The target is a DUF1543 domain-containing protein from an unclassified Rickettsia.

Target sequence, possibly a single domain of the protein: MKFFENQNNNKPKLFIFYLGGKIEKCNIEIHDVIFVVGQTDIEIANKIKEKWIGSIKSLHIDSWFMIENVDGFEIEVNQDKIKSTSNNLFLLI

Starting nanobody, numbered sequentially along the chain: DVQLQESGGGSVQAGGSLTLSCTASGLSPGVNIIGWYRQAPGKERELIATILSNGNPSYKDSVQGRFIITRDNTGDNTKSTVTLQMNRLKPEDTAVYYCNTLDVLPAESTWGQGTRVTVSS

The two are predicted to dock like this:
């Protein structure tokens, strides 16, 4: 089990959150896995709220992990964001 | 508004046990994380344990196996009592212990006043 990052490391970290709750007009519990990049507790909390697809009042957090290593490889967040071009170029696939 | 009150600090000899309590109210049901931090003299505050509203805990390696965090929710999950059972205490566990909540609705971090733990050799 991993700590929720709130240490003096100011680098953004990658998190997985397992969320649960309900969508409107549906009485069945749903669950979702979201990926969140953030540095602070408040930033991460805001992104959880933004990414949840169900009703806000039903939202709960079932678990979370900070991802630092996968298959023996260290995973780091690139501090440079991928940005939209100012020329409105779109890639169609 | 989230309100926090820590209690249970005190002095104990090395090898002893203490139980800290954090009473929280005004929580967003299901979408909060409660944690214990500590700050030793001259050091930065460090997160040592967390617990989700469903009771799922996590621990820093330095306290894993010695400390147990548990949580009891009441009041339609807007109130919680979080307990930190500290066993086999060492002098390096001497610190002020803080309860903290991270709420998602609204996104808000709230700290308690702290409770002092002194472990003598």
């Amino acid at each position: 089990m991993k700590f929720f990052e709130n240490q003096n490391n100011n680098k953004p970290k990658l998190f997985i959150f397992y969320l649960g709750g309900k969508i409107e007009k549906c009485n069945i519990e749903i669950h979702d896995v979201i990926f969140v990049v953030g540095q602070t507790d408040i930033e991460i909390a805001n992104k959880i709220k933004e990414k949840w697809i169900g009703s806000i009042k039903s939202l709960h957090i079932d678990s979370w992990f900070m991802i630092e290593n996968v298959d023996g490889f260290e995973i780091e967040v690139n501090q440079d964001k991928i940005k939209s071009t100012s020329n409105n170029l779109f890639l169609l696939i | 508004d989230v309100q926090l009150q820590e209690s249970g600090g005190g002095s104990v000899q090395a090898g002893g046990s203490l139980t800290l309590s954090c009473t929280a109210s005004g929580l967003s049901p299901g979408v909060n994380i409660i944690g214990w931090y500590r700050q030793a003299p001259g050091k930065e505050r460090e997160l040592i344990a967390t617990i989700l509203s469903n009771g799922n805990p996590s621990y820093k390696d330095s306290v894993q196996g010695r400390f147990i965090i548990t949580r009891d929710n009441t009041g339609d999950n807007t109130k919680s009592t979080v307990t930190l059972q500290m066993n086999r205490l060492k002098p390096e566990d001497t610190a002020v212990y803080y309860c903290n909540t991270l709420d998602v609705l609204p996104a808000e971090s709230t700290w308690g006043q702290g409770t002092r733990v002194t472990v003598s050799s």

Every structure and every effect on binding described here is a computational prediction, not a measurement.

The first design combines S58R in CDR2 with E108L in CDR3, and computed binding goes down sharply. Originally, S58 only grazes the target's M1 and W64, and E108 its I42. The variant cannot be placed reliably on the target, so its contacts offer no explanation.

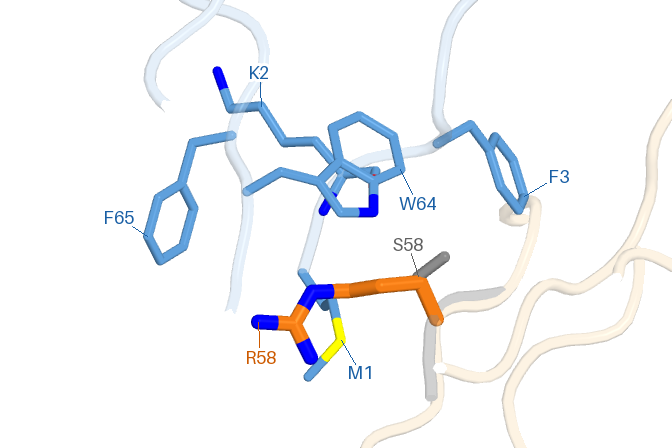
S58R overlaid on the earlier pose, with the old side chain in gray, the new one in orange and target residues, including M1 and W64, in blue. Each close-up shows one of several predicted models, with close polar atoms joined by dashes; the text follows the consensus of the predictions, so the two can differ.

With L102G and L105Y, both in CDR3, predicted binding is much weaker. L102 rests against the target's F4, D41 and A45, and L105 against its K49 and I56. No dependable pose emerges, though glycine plausibly leaves a gap where leucine covered a helix.

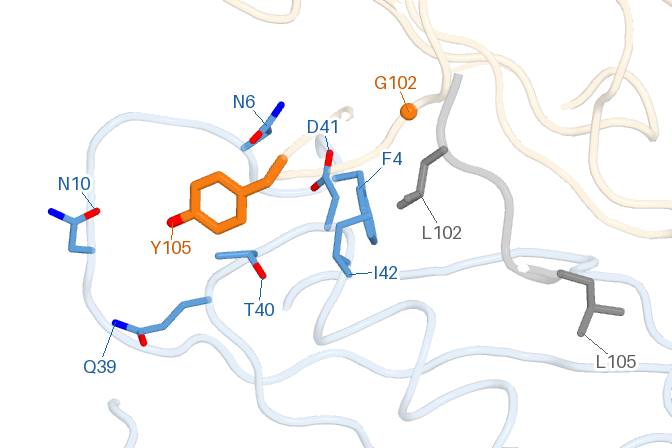
L102G and L105Y overlaid on the earlier pose, with target F4, D41 and I42.

G30Y in CDR1, together with L105G, is predicted to destabilize the complex greatly. G30 makes a main-chain hydrogen bond with I61 in a target strand. The new pose is uncertain, but a side chain might crowd that close approach, while L105G removes a hydrophobic contact.

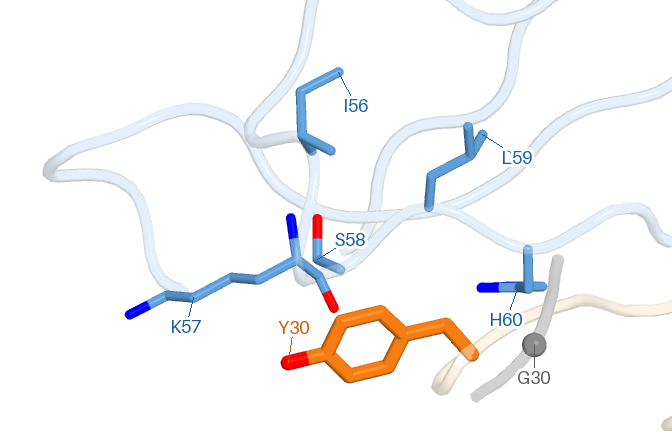
G30Y overlaid on the earlier pose, with target residues I56 to H60.

The single CDR1 replacement I33Y makes predicted binding far weaker and leaves the pose unresolved. I33 lies against the target's F4 and I61, where an aromatic ring may be too bulky.

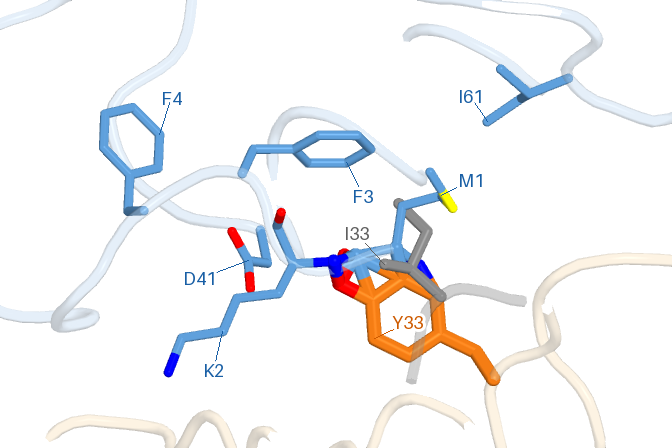
I33Y, with target F3, F4 and I61.

Computed binding drops steeply with L52F in CDR2 and L105F. L52 sits on the target strand at I61, S63 and W64. Both replacements stay hydrophobic, so shape may be the difficulty, although there is no trustworthy pose to check this against.

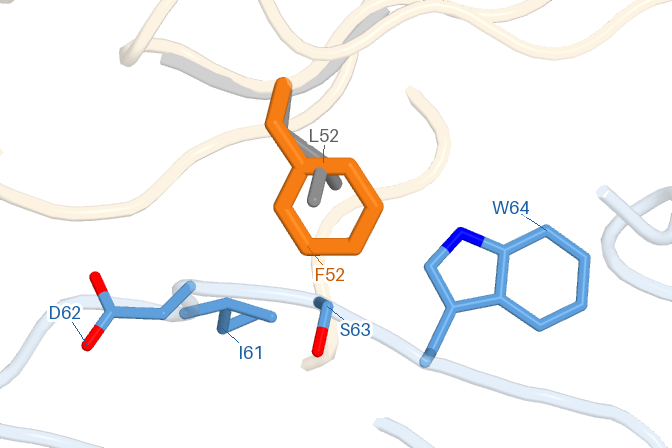
L52F overlaid on the earlier pose, with target residues I61 to W64.

The CDR1 pair P29V and G30D also gives much weaker predicted binding, with no settled pose. P29 only brushes the target's L59. Replacing proline and glycine changes the shapes a loop can adopt, which could disturb the bond from G30 to target I61.

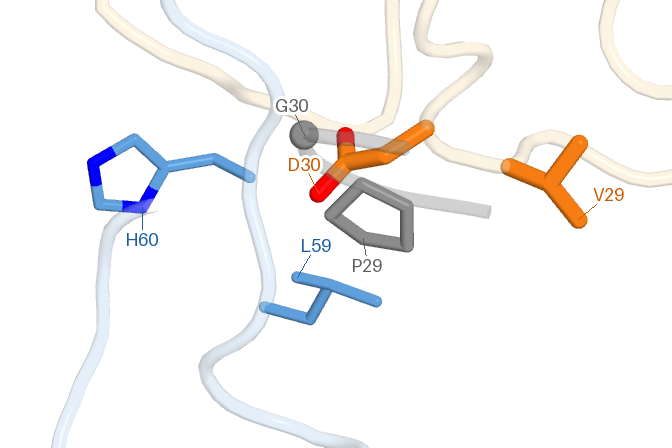
P29V and G30D overlaid on the earlier pose, with target L59 and H60.

N56I in CDR2 and V104I in CDR3 are predicted to destabilize the complex severely. N56 hydrogen-bonds to the backbone of target D62, which an isoleucine side chain cannot do, and V104 touches target A45 and K49. With no reliable pose, the two effects cannot be separated.

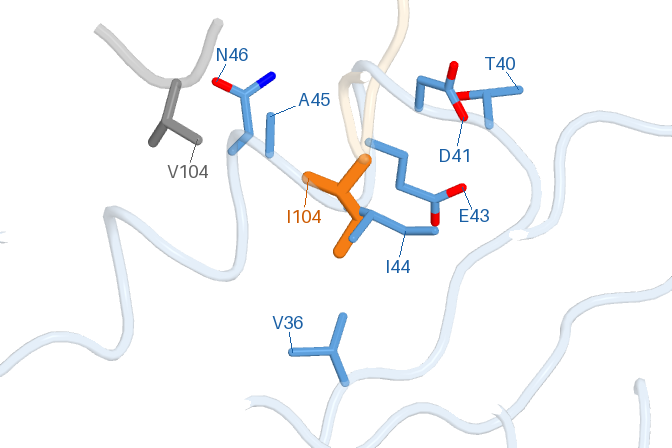
V104I overlaid on the earlier pose, with target D41, I44 and A45.

For N54Q and S58L, both in CDR2, computed binding goes far down. N54 also bonds to the backbone of target D62. Glutamine's longer reach may misplace the amide, but the variant's position is too uncertain to tell.

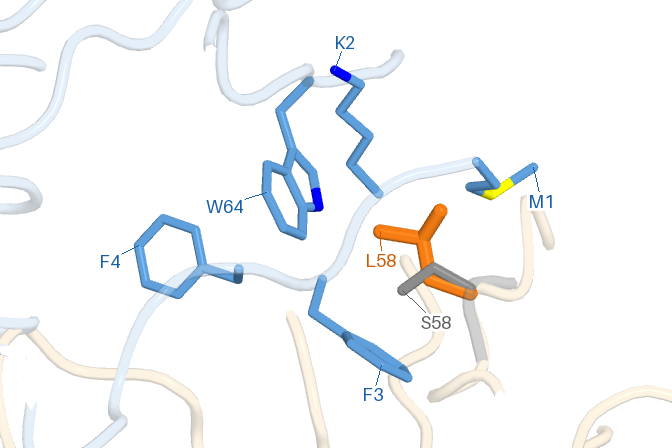
S58L overlaid on the earlier pose, with target M1, F3 and W64.

S109R in CDR3 leaves predicted binding essentially unchanged. Serine only skims target I42, whereas arginine lies against the target's F4 and D41 and forms a salt bridge with the latter. The binder's A107 gains contact with I42, but its I33 and L102 lose target I61 and A45, respectively, perhaps cancelling the gain. The starting design remains the running best.

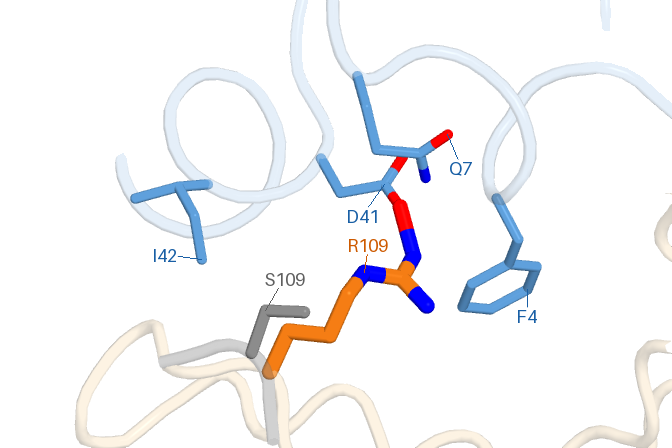
S109R, with target F4, D41 and I42.

With T50W and N54S in CDR2, predicted binding is far weaker and the pose undetermined. T50 has only marginal contact with target W64. Tryptophan may not fit there, or serine may be too short to keep the bond to target D62.

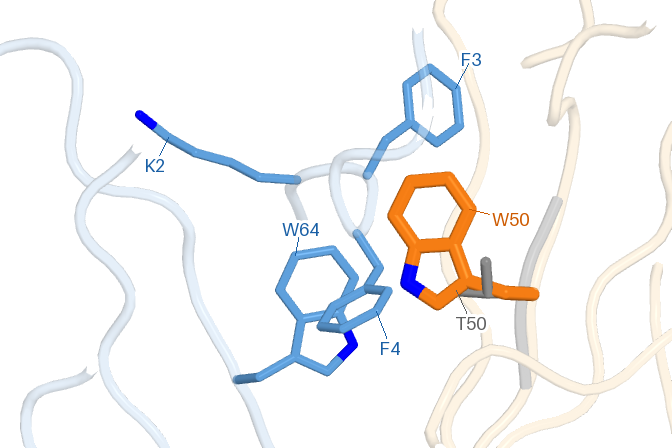
T50W overlaid on the earlier pose, with target F3, F4 and W64.

L102W alone is predicted to destabilize the complex greatly. In this starting background, the large ring may not be accommodated where leucine meets target F4, D41 and A45, though no credible pose is available to show it.

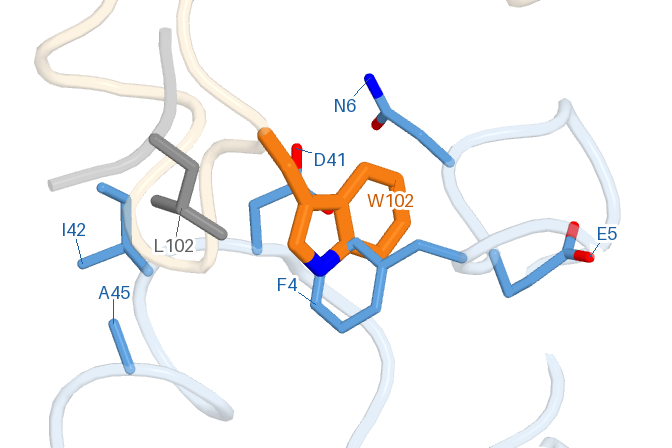
L102W overlaid on the earlier pose, with target F4, D41 and A45.

P29I and L52V leave computed binding about level. Like proline, I29 only brushes target L59. V52 keeps target I61 and trades S63 and W64 for D62. The binder's I33 and framework L47 take up contact with W64, possibly compensating, while N54 switches from the backbone of D62 to its side chain. Neither replacement is kept.

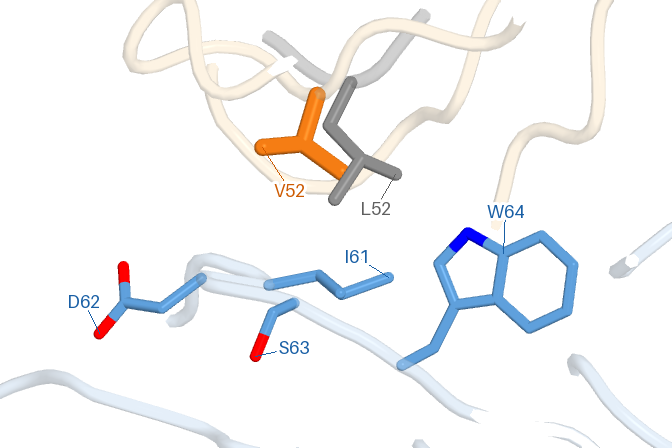
L52V, with target residues I61 to W64.

Predicted binding is much weaker with G30A and L105P, and no clear pose is found. Even a methyl group might hinder the approach of position 30 to target I61, but proline could equally distort CDR3 near target K49 and I56.

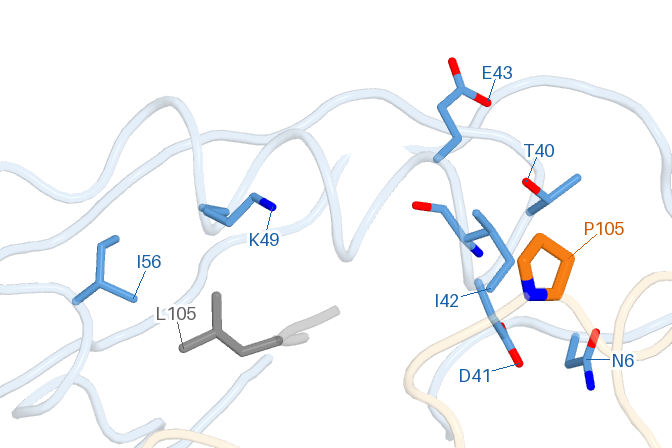
L105P overlaid on the earlier pose, with target I42, K49 and I56.

With S58N and the CDR3 replacement P106L, computed binding goes up. Where serine made only glancing contact, N58 hydrogen-bonds to the backbone of target W64. Position 106 has no persistent contact before or after, though losing proline may free the loop: the binder's L105 exchanges packing against target K49 for a backbone hydrogen bond to it. In the framework, Y37 bonds to the backbone of target F3 and R45 meets target M1, while L102 loses target A45. Credit belongs to the pair, and this design becomes the running best.

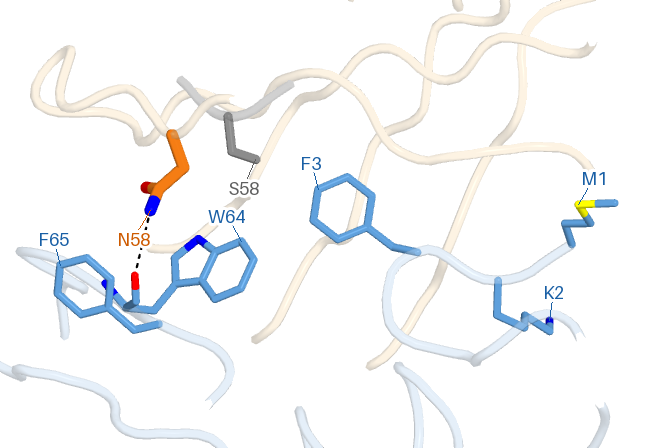
S58N, with target M1, F3 and W64.

Adding N54K and V104F makes predicted binding weaker. K54 trades the bond to the backbone of target D62 for a salt bridge with that residue and contact with H60. F104 keeps valine's contacts with target A45 and I48 and reaches F17 and I61. That packing looks suitable, so the lost backbone bond may be the cost, but neither replacement is tested alone and both are dropped.

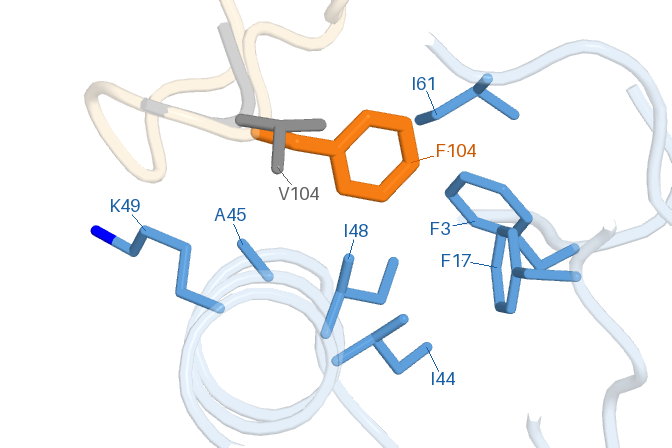
V104F, with target F17, A45, I48 and I61.

L102W and E108L together are predicted to stabilize the complex. In the running best, L102 touches target F3, F4 and D41. Tryptophan gives up F4 but extends to F17, I44, A45 and I48, a largely hydrophobic surface suited to its ring, and hydrogen-bonds to the backbone of D41. L108 loses glutamate's faint contact with target I42, and the binder's I33 gains target W64. Since L102W alone was strongly unfavorable in the starting design, its fit appears to depend on E108L, the replacements at 58 and 106, or both. This design is the new running best.

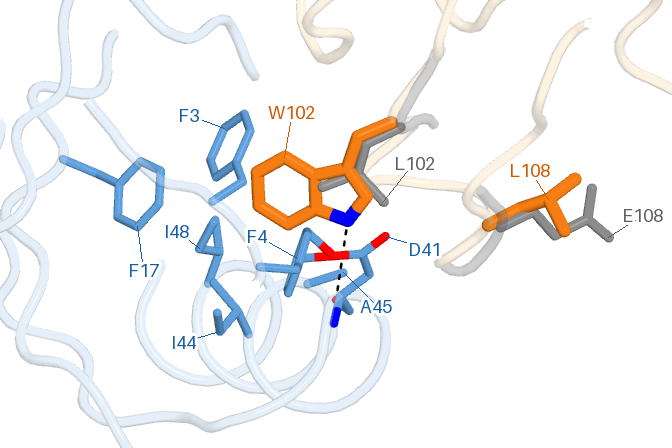
L102W and E108L, with target F3, F17, D41, I44 and I48.

V104W makes predicted binding much stronger. Valine reaches only target A45 and I48, whereas tryptophan lies among F3, F15, F17, I44, I48, I61 and W64. Filling this hydrophobic pocket between helix and strands probably explains the gain. The pose shifts as well: the binder's W102 leaves target F17 and meets M1, N100 bonds to the M1 backbone, and V31 gains target I61. The binder's I33 and L52 lose target F3 and S63, respectively. V104W joins the running best.

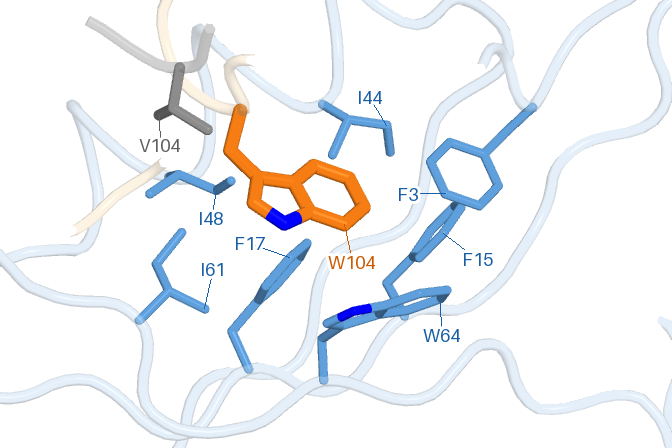
V104W, with target F3, F15, F17, I44, I48, I61 and W64.

When S109R is made in this background, computed binding goes down sharply. S109 now hydrogen-bonds to the backbone of target M1, and arginine trades this for contact with F4, without its earlier salt bridge. The binder's N100 loses its own bond to M1, and W102 loses M1 and K2, as I33, L47 and W102 all meet target F4. A formerly neutral replacement thus seems to dislodge the target's N-terminus, and it is not kept.

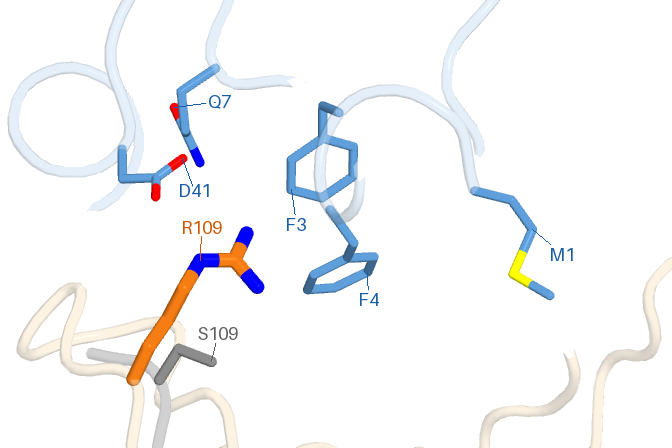
S109R, with target M1, F4 and D41.

I33W is predicted to destabilize the complex greatly. Isoleucine touches target W64, and tryptophan adds M1, F3 and F17, while CDR2 also gains contacts. However, the binder's W102 loses target F3, W104 loses F15, and V31 loses I61. The new ring probably competes with the CDR3 tryptophans for space, in keeping with the poor result for tyrosine here.

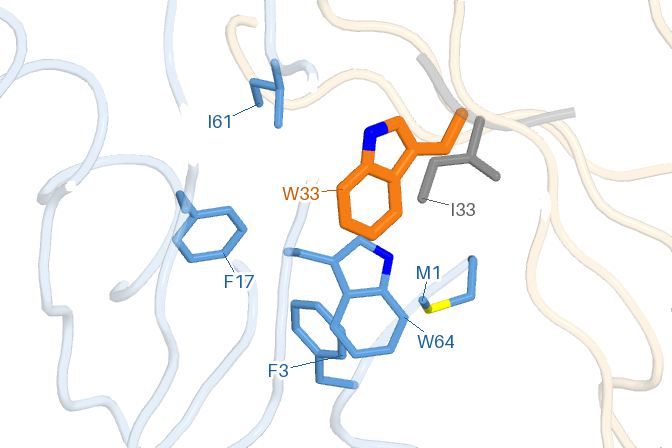
I33W, with target M1, F3, F17 and W64.

The best design overall carries S58N, L102W, V104W, P106L and E108L. Its predicted binding is much stronger than that of the starting nanobody, and its interface is modelled with confidence.

Final sequence: DVQLQESGGGSVQAGGSLTLSCTASGLSPGVNIIGWYRQAPGKERELIATILSNGNPNYKDSVQGRFIITRDNTGDNTKSTVTLQMNRLKPEDTAVYYCNTWDWLLALSTWGQGTRVTVSS

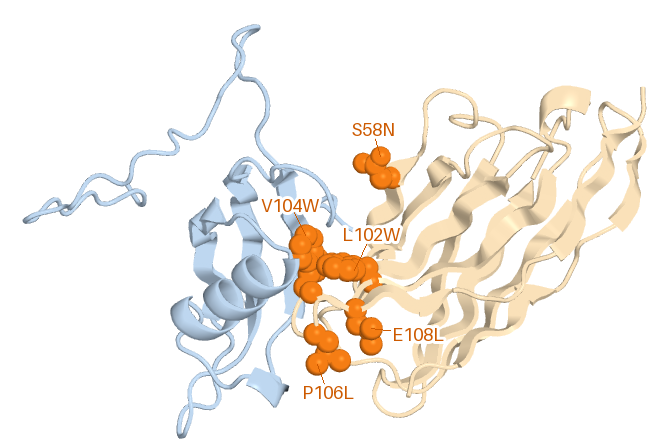
The final complex, with the target in pale blue, the binder in pale orange and the side chains that differ from the start as orange spheres.

Against this target, the predictions chiefly favor a large aromatic side chain at binder position 104, where tryptophan fills the pocket lined by target F15, F17, I44, I48, I61 and W64. Tryptophan at 102 covers the target's M1 to F3 and D41, but is favored only alongside the replacements at 58, 106 and 108. Around this core, they favor moderately sized aliphatic residues: V31 against target L59 and I61, I33 and L52 against W64, and L105 against I48 and L59.

The polar anchors mostly engage the target's backbone, with binder G30 bonding to I61, N54 to D62, and N100 and S109 to M1. Every design that replaces G30, N54 or L105 has weaker predicted binding, although each also carries a second replacement. The clearest things to avoid are an aromatic ring at 33 and, once S109 holds the target's N-terminus, arginine at 109. Neither design with a new salt bridge improves computed binding, and added bulk is favored only where the surrounding residues appear to leave room for it.